Mutating an antibody Fv against a Pseudomonas Cro/CI family regulator

The starting design was an antibody Fv that sat against a Cro/CI family transcriptional regulator from Pseudomonas, mainly through its third heavy-chain loop, CDR-H3. All complexes described here were modelled, and all binding outcomes are predictions drawn from those models.

Target sequence: MSNRGAHGIGTSVSLAEFAERRQIAAADQLGITQQALNTALKLKRQIQVLEMPDGSVTAIETKVFPAPNRRARQ

Starting Fv: VH: EVQLVESGGGLVQPGGSLRLSCAASGFTSSSRPRHWVRQAPGKGLEWVASIYTKSGNTYYADSVKGRFTISADTSKNTAYLQMNSLRAEDTAVYYCARGPGVSPWSQDTSLDYWGQGTLVTVSS VL: DIQMTQSPSSLSASVGDRVTITCRASQDIYNYLAWYQQKPGKAPKLLIYSAKYLESGVPSRFSGSRSGTDFTLTISSLQPEDFATYYCQQHNRYTPRITFGQGTKVEIK

Backbone model:
């Protein structure tokens, strides 16, 4: 019930949009180094940043599931 | 390059109406909020209204609540301020601004891009 | 509403001076504060966001800091282009309302 308010669980933005011209602050908010942030952006990792109603941020990465299995391709 | 351009200002009599527009260009994604901030001649900055397009939330200063309506057309990357029942104290330059935070609770609630302003004069 | 008390309302300074401008919030706003510079006839320009981070393209002589509900903008060595009016801006995360300080005019001495 509380998760259905105007903010839902949180507000989602891509990592690239979140960090646009804000890389220092974005790294600080995510609790990672600027180098780690820059690497994630360069590799175009599929990361969504969730801005929570209490002002905190978290992130979710989407990856292929299941991973390709060489034997299963047979 | 990011640009915000206001339009729709002019001279209007008390009790009249105006609709301001804020067109944005140069943005790759338009989930960012729009804000209206006004400045009366020789005075400081006064926030007027905000729209957070991702959540749909709108917020107003008490001085304009019930008289002004902020809206957005995300397909045109444009925000609007409908101003009704105008009063002499509404005379100001009206700036459109954008913030980087996509939600009302974002830690970065600054206004990083501003338009040139459009003058609204409310006079008999 | 959260009130922002900005001080001083004006000051005179010489090129090279260290200038300090203060905003005090009437209640805790954490780091939800920004600083702007405005020159006559122009729109405000963002200098500092989230109390302490320098906006891109802003000279490093500008800095921001927070101590509780007291926020400070510092210009370490005033330059001729820094004569302007400065505003702080807060955001109330509980009632998403924005308030500006009344401004500080920095004038040449």
């Amino acid at each position: 019930m509380s998760n259905r308010g105007a903010h839902g669980i949180g507000t989602s933005v891509s990592l690239a949009e979140f960090a646009e011209r804000r890389q220092i602050a974005a790294a600080d908010q995510l609790g990672i180094t600027q180098q780690a942030l820059n690497t994630a952006l360069k590799l175009k990792r599929q990361i969504q940043v969730l801005e929570m109603p209490d002002g905190s941020v978290t992130a979710i990465e989407t990856k292929v599931f299941p991973a390709p299995n060489r034997r299963a391709r047979q | 390059e990011v640009q915000l351009v206001e339009s729709g200002g002019g001279l209007v009599q008390p009790g009249g109406s105006l609709r301001l527009s804020c067109a944005a260009s140069g943005f790759t994604s338009s989930s960012r909020p729009r804000h209206w901030v006004r400045q009366a001649p020789g005075k400081g900055l006064e926030w007027v209204a905000s729209i957070y397009t991702k959540s749909g939330n709108t917020y107003y200063a008490d001085s304009v609540k019930g008289r002004f309506t902020i809206s957005a057309d995300t397909s045109k990357n444009t925000a609007y301020l409908q101003m009704n029942s105008l009063r002499a104290e509404d005379t100001a330059v009206y700036y459109c601004a954008r913030g980087p935070g996509v939600s009302p609770w974002s830690q970065d609630t600054s206004l990083d891009y501003w338009g040139q302003g459009t003058l609204v004069t409310v006079s008999s | 509403d959260i009130q922002m008390t900005q001080s001083p309302s004006s000051l005179s300074a010489s090129v090279g001076d260290r200038v300090t401008i203060t905003c005090r919030a009437s209640q805790d706003i954490y780091n939800y504060l920004a600083w702007y510079q405005q020159k006559p006839g122009k729109a405000p320009k963002l200098l500092i966001y989230s109390a302490k981070y320098l906006e891109s393209g802003v000279p490093s002589r500008f800095s921001g800091s927070r101590s509780g509900t007291d926020f400070t903008l510092t210009i370490s060595s005033l330059q001729p282009e820094d004569f302007a009016t400065y505003y702080c801006q807060q955001h109330n995360r509980y009632t998403p309302r924005i308030t500006f300080g009344q401004g500080t005019k920095v004038e040449i001495k």

Numbering is sequential along each chain. HC and LC mark the binder's heavy and light chains, and residues without a prefix belong to the target.

HC Asp112 and LC Glu55 formed salt bridges with Arg21 and Arg22, and HC Asp108 also paired with Arg22. HC Arg32 engaged Glu17 and Glu20, while HC Trp105 lay across the strand and loop running from Glu51 to Pro53. LC Tyr49 rested against Arg22, and LC Tyr53 met the helix bearing Ala25 and Asp28. Each candidate was made from, and compared with, the best design so far, termed the incumbent.

HC S103K produced a large predicted loss. The CDR-H3 serine had nestled against Thr11, and with lysine there the complex could not be modelled reliably. A long, charged side chain may not fit beside this strand.

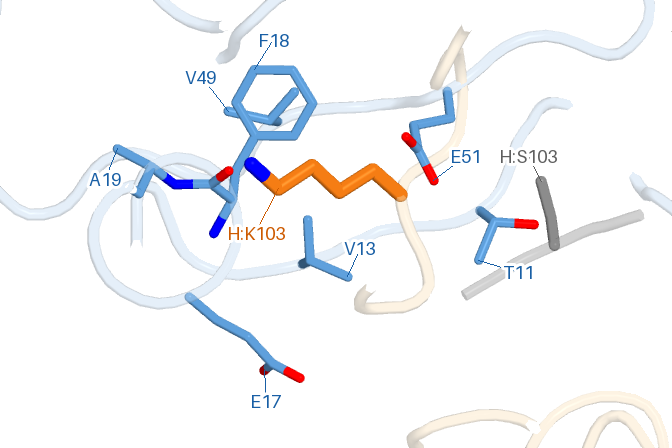
HC S103K, overlaid on the earlier pose near Thr11, Val13 and Glu51, with the old side chain gray, the new one orange and target residues blue. The close-ups each come from a single predicted structure, whose polar contacts are dashed; the discussion ignores those that don't recur across predictions.

HC P100Y gave a better predicted binder and became the incumbent. The CDR-H3 proline had only grazed Arg22, whereas tyrosine lay against Glu20 and Arg22 and hydrogen-bonded to the backbone of Phe18 and Glu20. A broad ring tipped with a hydroxyl appeared to suit the exposed backbone where the helix ends. This seemingly outweighed the loss of HC Asp112's salt bridge to Arg22 and HC Tyr113's hydrogen bond to Arg21.

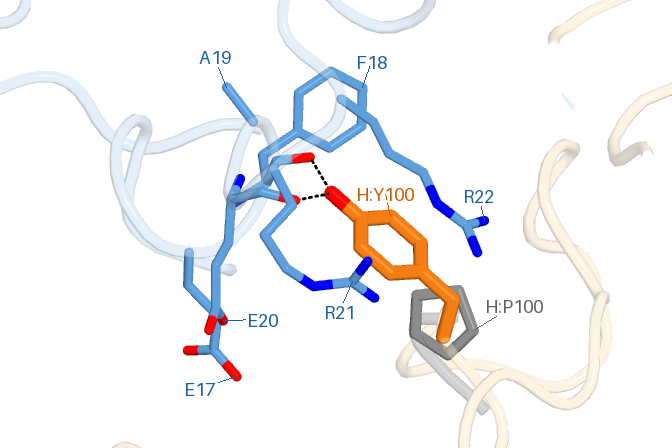
HC P100Y beside Phe18, Glu20 and Arg22.

LC Y49K was predicted to bind far worse. The framework tyrosine had supported Arg22, and the lysine variant had no dependable pose. Exchanging a ring for a positive charge beside that arginine probably removed packing and added repulsion.

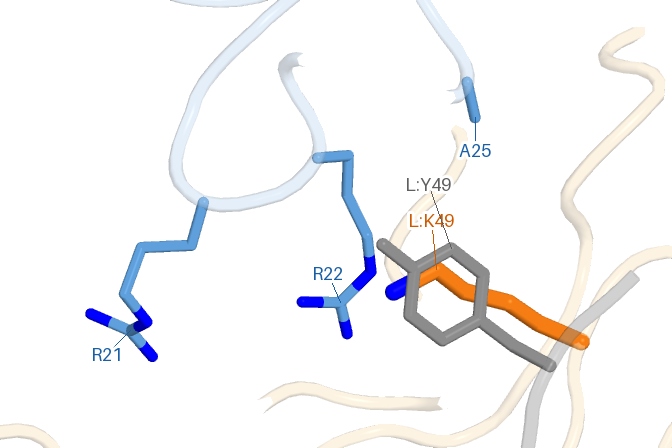
LC Y49K near Arg21, Arg22 and Ala25.

LC Y49F + LC P96Q brought a predicted gain and was carried forward. Phenylalanine kept the contact with Arg22 and also reached Ala25, suggesting that the ring mattered more than the hydroxyl. Position 96, in CDR-L3, made no lasting target contact as either residue, although an indirect contribution could not be excluded.

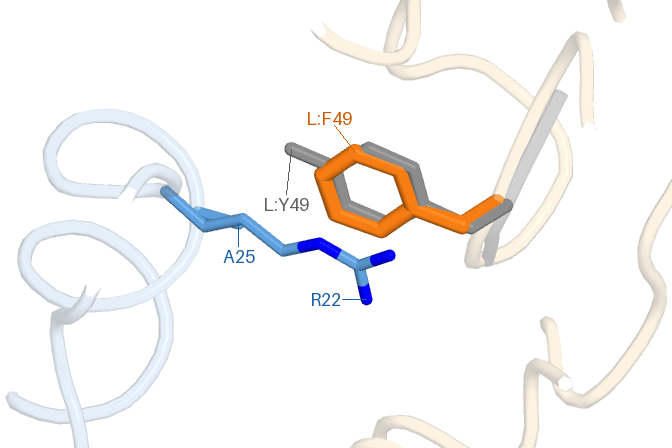
LC Y49F with Arg22 and Ala25.

With HC W105Q + HC S106R, the Fv was predicted to bind better, and this candidate took over as incumbent. Glutamine gave up the tryptophan's contacts with Glu51, Met52 and Pro53, retaining only Thr11. Where serine had hydrogen-bonded to Glu51, arginine formed salt bridges with both Glu17 and Glu51 and lay along Val13. The pose shifted: CDR-H1 lost its hydrogen bonds to Glu17, while HC Tyr100 reached that residue's backbone and HC Gln107 engaged Glu51. A cation between the glutamates was a plausible source of the gain, though neither mutation was tested alone.

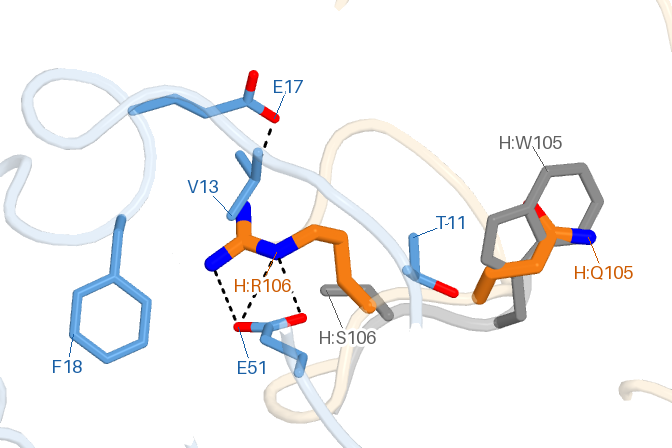
HC W105Q + HC S106R near Thr11, Glu17 and Glu51, with the old binder overlaid on the new pose.

HC Y100M + HC R106H + LC Y32L + LC R93K was a much poorer predicted binder. Methionine still touched Arg22 but lacked the tyrosine's backbone hydrogen bonds. Histidine, shorter than arginine and mostly neutral, hydrogen-bonded to Glu51 without replacing the salt bridges. In CDR-L1, leucine lost the tyrosine's bonds to the backbone of Met52 and Pro53, although LC Lys93 gained one to Pro53. The pose also moved, and no single mutation could be blamed.

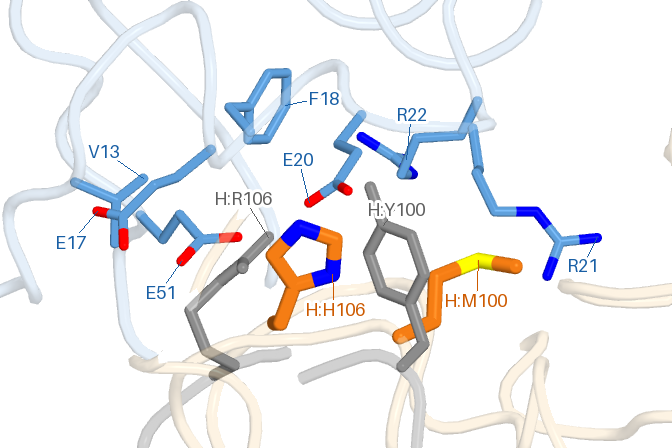
HC R106H and HC Y100M among Glu17, Phe18, Arg22 and Glu51.

A large predicted loss followed HC R98K + HC Y100S + HC V102Q + LC F49I. No credible pose emerged, so new contacts could not be assessed. The mutations removed both rings that had met Arg22, made the valine against Glu17 polar, and kept a positive charge at HC 98, near Arg21. The missing rings were the likeliest cause.

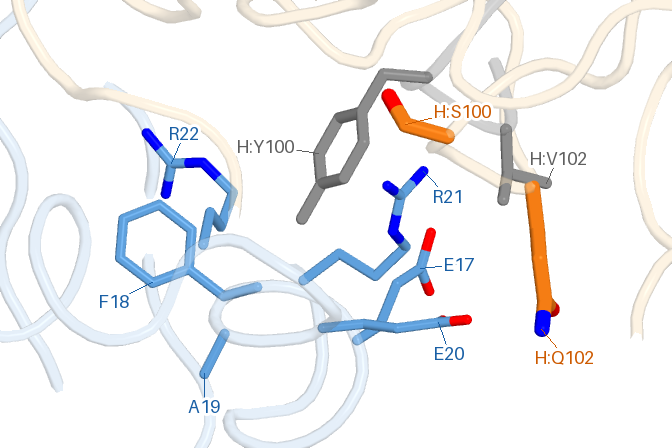
HC Y100S and HC V102Q beside the stretch from Glu17 to Arg22.

HC R106H + HC Q107N + LC F49D + LC Y53M was likewise predicted to bind much worse, and its placement was uncertain. Besides removing the bridging arginine, it shortened the glutamine that had hydrogen-bonded to the backbone of Met52 and Ser56, and took away the rings covering Ala25. An aspartate near Arg22 might have been expected to attract it, but did not compensate in this combination.

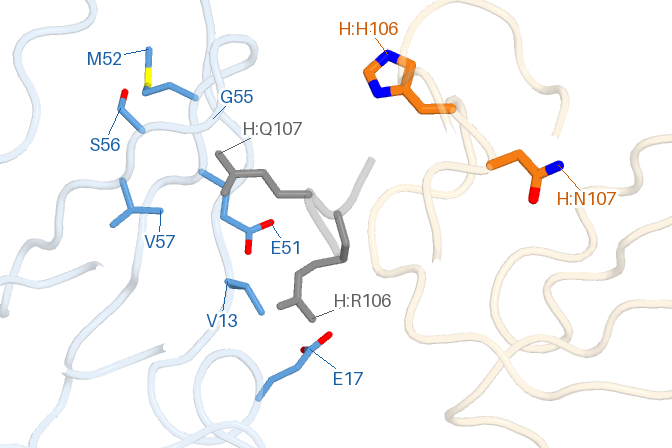
HC Q107N and HC R106H, overlaid on the earlier pose near Glu17, Glu51, Met52 and Ser56.

For HC V102I + HC D112R, the outcome was a large predicted loss, with no trustworthy pose. Isoleucine only modestly enlarged the valine beside Glu17. The charge reversal seemed the more disruptive change, since it put an arginine where aspartate had paired with Arg21.

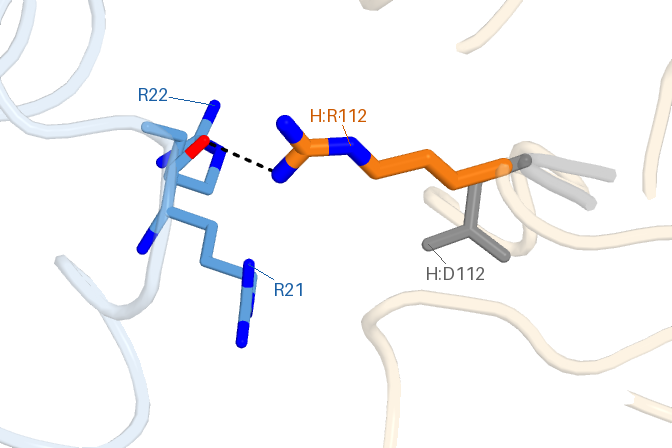
HC D112R near Arg21 and Arg22.

HC R106S + LC Y30G yielded a far poorer predicted binder. The restored serine scarcely reached Glu51 and made no salt bridges, while glycine abandoned the CDR-L1 tyrosine's contact with Pro53 and Asp54. HC Gln107 and LC Tyr32 also lost contacts nearby. Both mutations removed long side chains, so this side of the interface may have loosened as a whole.

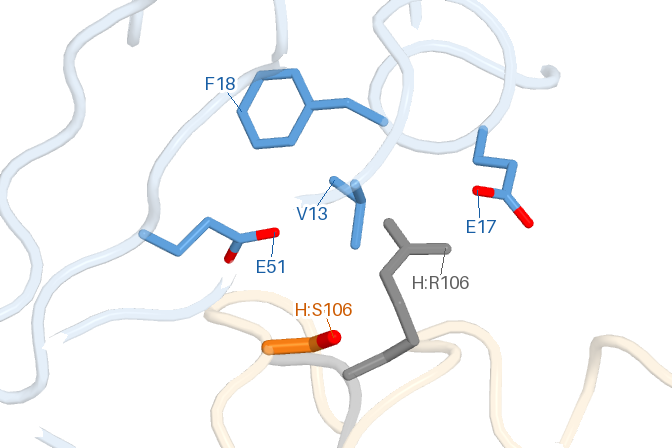
HC R106S with Val13, Glu17 and Glu51.

HC N57D left predicted binding essentially unchanged and was not retained. Neither residue at this CDR-H2 position made persistent contact with the target, so the added charge apparently had no partner.

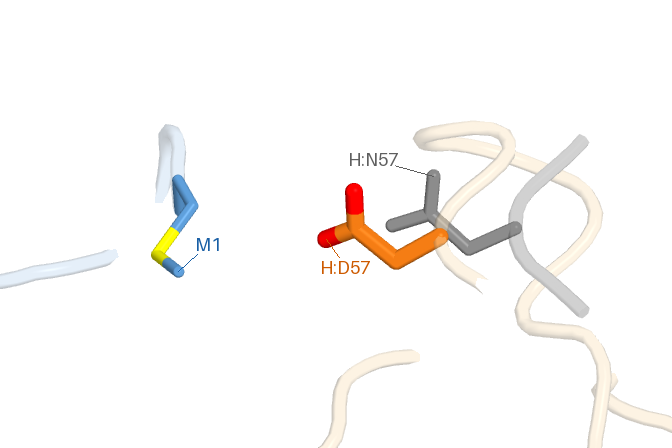
HC N57D with Met1 of the target.

HC Y100R + LC Y30T led to a large predicted loss and could not be positioned with confidence. Arginine might have paired with Glu20, but it replaced the tyrosine's ring and hydroxyl with a positive charge near Arg22. Threonine meanwhile removed the ring lying on Pro53 and Asp54, and either change could have been responsible.

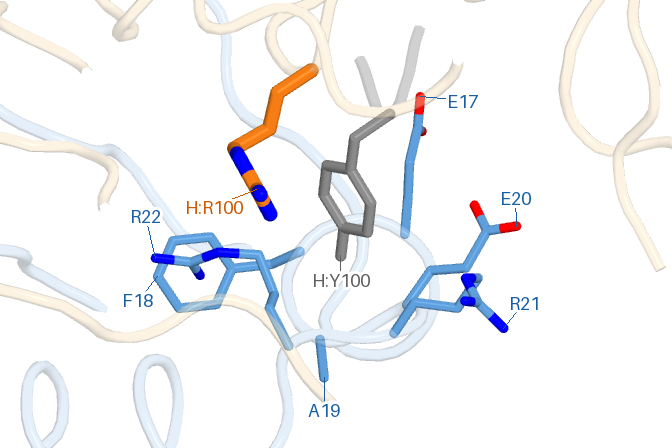
HC Y100R near Glu20, Arg21 and Arg22.

HC S31N + HC R32K + LC Y32F + LC R93K was a better predicted binder and replaced the incumbent. HC Lys32 preserved the salt bridge to Glu20, while HC Asn31 and LC Lys93 had no regular target contact. LC Phe32 traded the tyrosine's backbone hydrogen bonds for packing against Pro53 and Gly55. A flat, nonpolar ring plausibly suited this proline and glycine turn, which the earlier leucine had not engaged, but its contribution was not isolated.

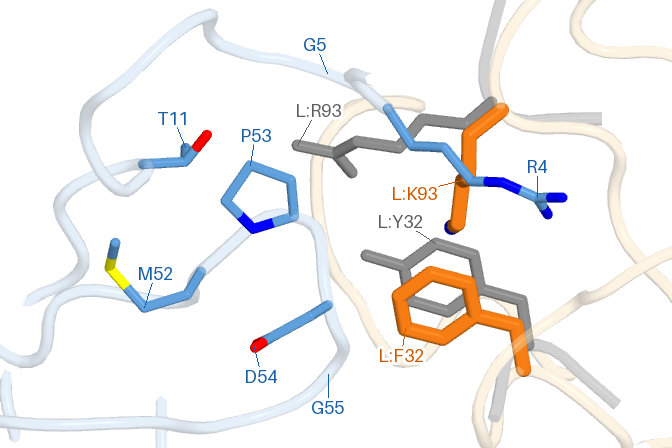
LC Y32F and LC R93K near Met52, Pro53 and Gly55.

Predicted binding stayed about level with HC Y113L + LC Y94I, and the incumbent stood. Leucine lost the tyrosine's contact with Arg21, but HC Tyr100 picked up that residue, perhaps compensating. LC 94 had no stable target contact before or after.

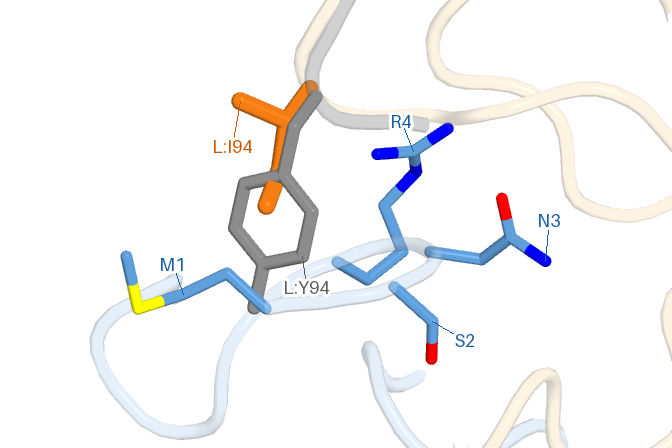
LC Y94I with the target's N-terminal residues Met1 to Arg4.

The reversion HC Y100P was predicted to bind worse. Proline again only brushed Arg22, losing the packing against Glu20 and the hydrogen bonds to the backbone of Glu17, Phe18 and Glu20. This single mutation showed that the tyrosine still contributed after the surrounding interface had changed.

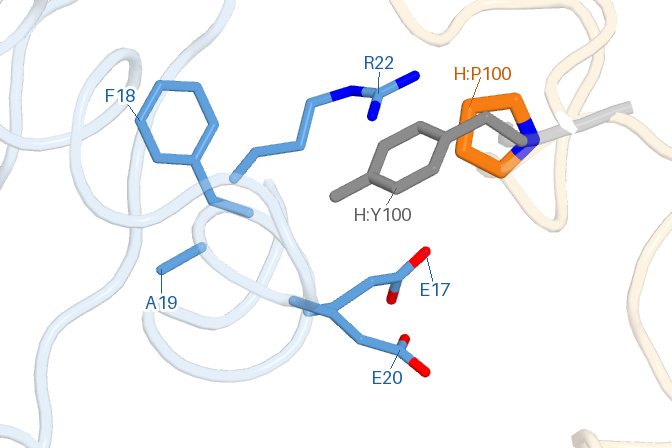
HC Y100P beside Glu17, Phe18, Glu20 and Arg22.

LC D28Q + LC F49R resulted in a large predicted loss, leaving the pose unresolved. LC Asp28 had not been engaging the target, whereas the phenylalanine had covered Arg22 and Ala25. The result echoed that of lysine at position 49, pointing again to a poor fit for a cation in place of the ring.

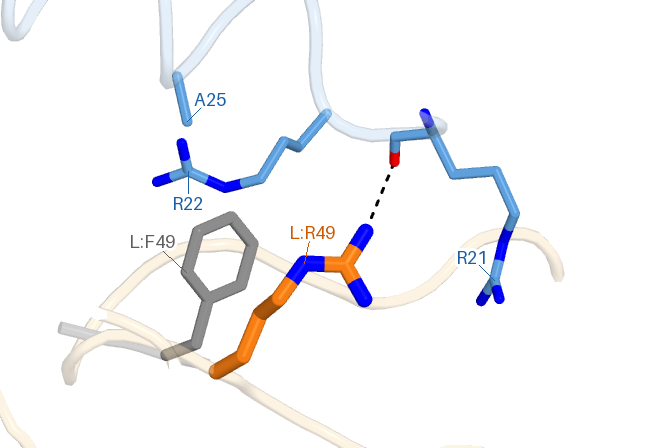
LC F49R near Arg21, Arg22 and Ala25.

HC D112W + LC I29Y was predicted to bind far worse. Tryptophan forfeited the salt bridge and only skimmed Arg21, while the new CDR-L1 tyrosine made marginal contact with Pro53 and Asp54. The pose shifted, and HC Tyr100 lost its bonds to Phe18 and Glu20. New backbone hydrogen bonds at Glu17, Glu51 and Asp54 apparently did not make up for this.

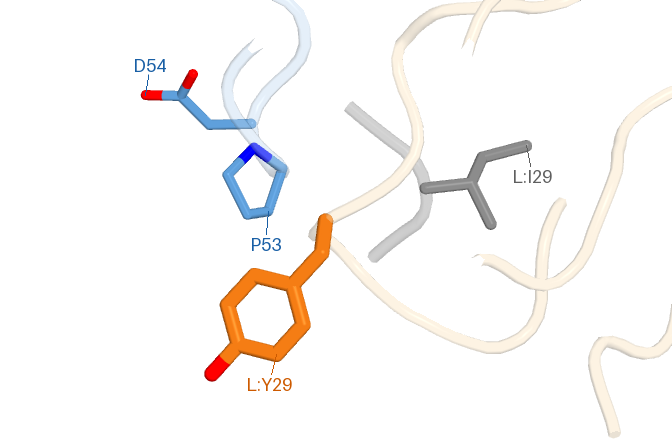
LC I29Y near Pro53 and Asp54, with the old binder overlaid on the new pose.

The best design overall carried HC S31N + R32K + P100Y + W105Q + S106R and LC Y32F + Y49F + R93K + P96Q. It was a far better predicted binder than the starting Fv, and its interface was modelled with confidence.

Final Fv: VH: EVQLVESGGGLVQPGGSLRLSCAASGFTSSNKPRHWVRQAPGKGLEWVASIYTKSGNTYYADSVKGRFTISADTSKNTAYLQMNSLRAEDTAVYYCARGYGVSPQRQDTSLDYWGQGTLVTVSS VL: DIQMTQSPSSLSASVGDRVTITCRASQDIYNFLAWYQQKPGKAPKLLIFSAKYLESGVPSRFSGSRSGTDFTLTISSLQPEDFATYYCQQHNKYTQRITFGQGTKVEIK

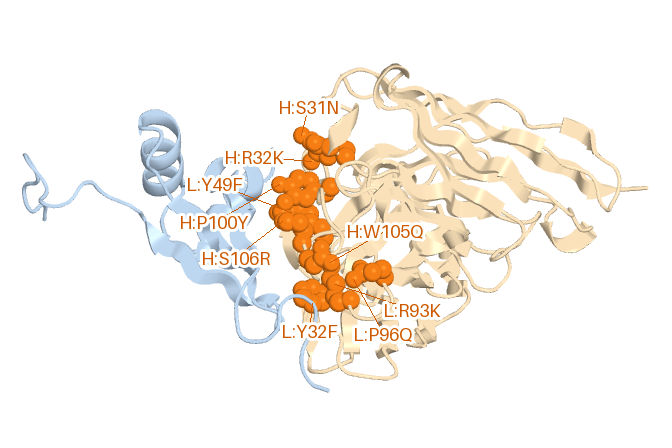
The whole final complex, with the target pale blue, the binder pale orange and side chains that differ from the start as orange spheres.

The predictions favored meeting Arg21 and Arg22 with both acids and aromatic rings. HC Asp108, HC Asp112 and LC Glu55 supplied the charge, while HC Tyr100 and LC Phe49 lay against Arg22. Tyrosine at HC 100, whose hydroxyl could also bond to the backbone from Glu17 to Glu20, was the best-supported choice because it was tested alone in both directions.

On the target's acidic residues, the models favored long cations: arginine at HC 106 between Glu17 and Glu51, and lysine or arginine at HC 32 for Glu20. The Met52 to Ser56 segment was held by HC Gln107 and by rings at LC 30 and LC 32, and the helix at Ala25 and Asp28 by LC Tyr53, though these preferences rested on combined mutations. The predictions argued against lysine at HC 103, a cation or other nonaromatic residue at LC 49, shortening HC Arg106, and giving up the acid at HC 112.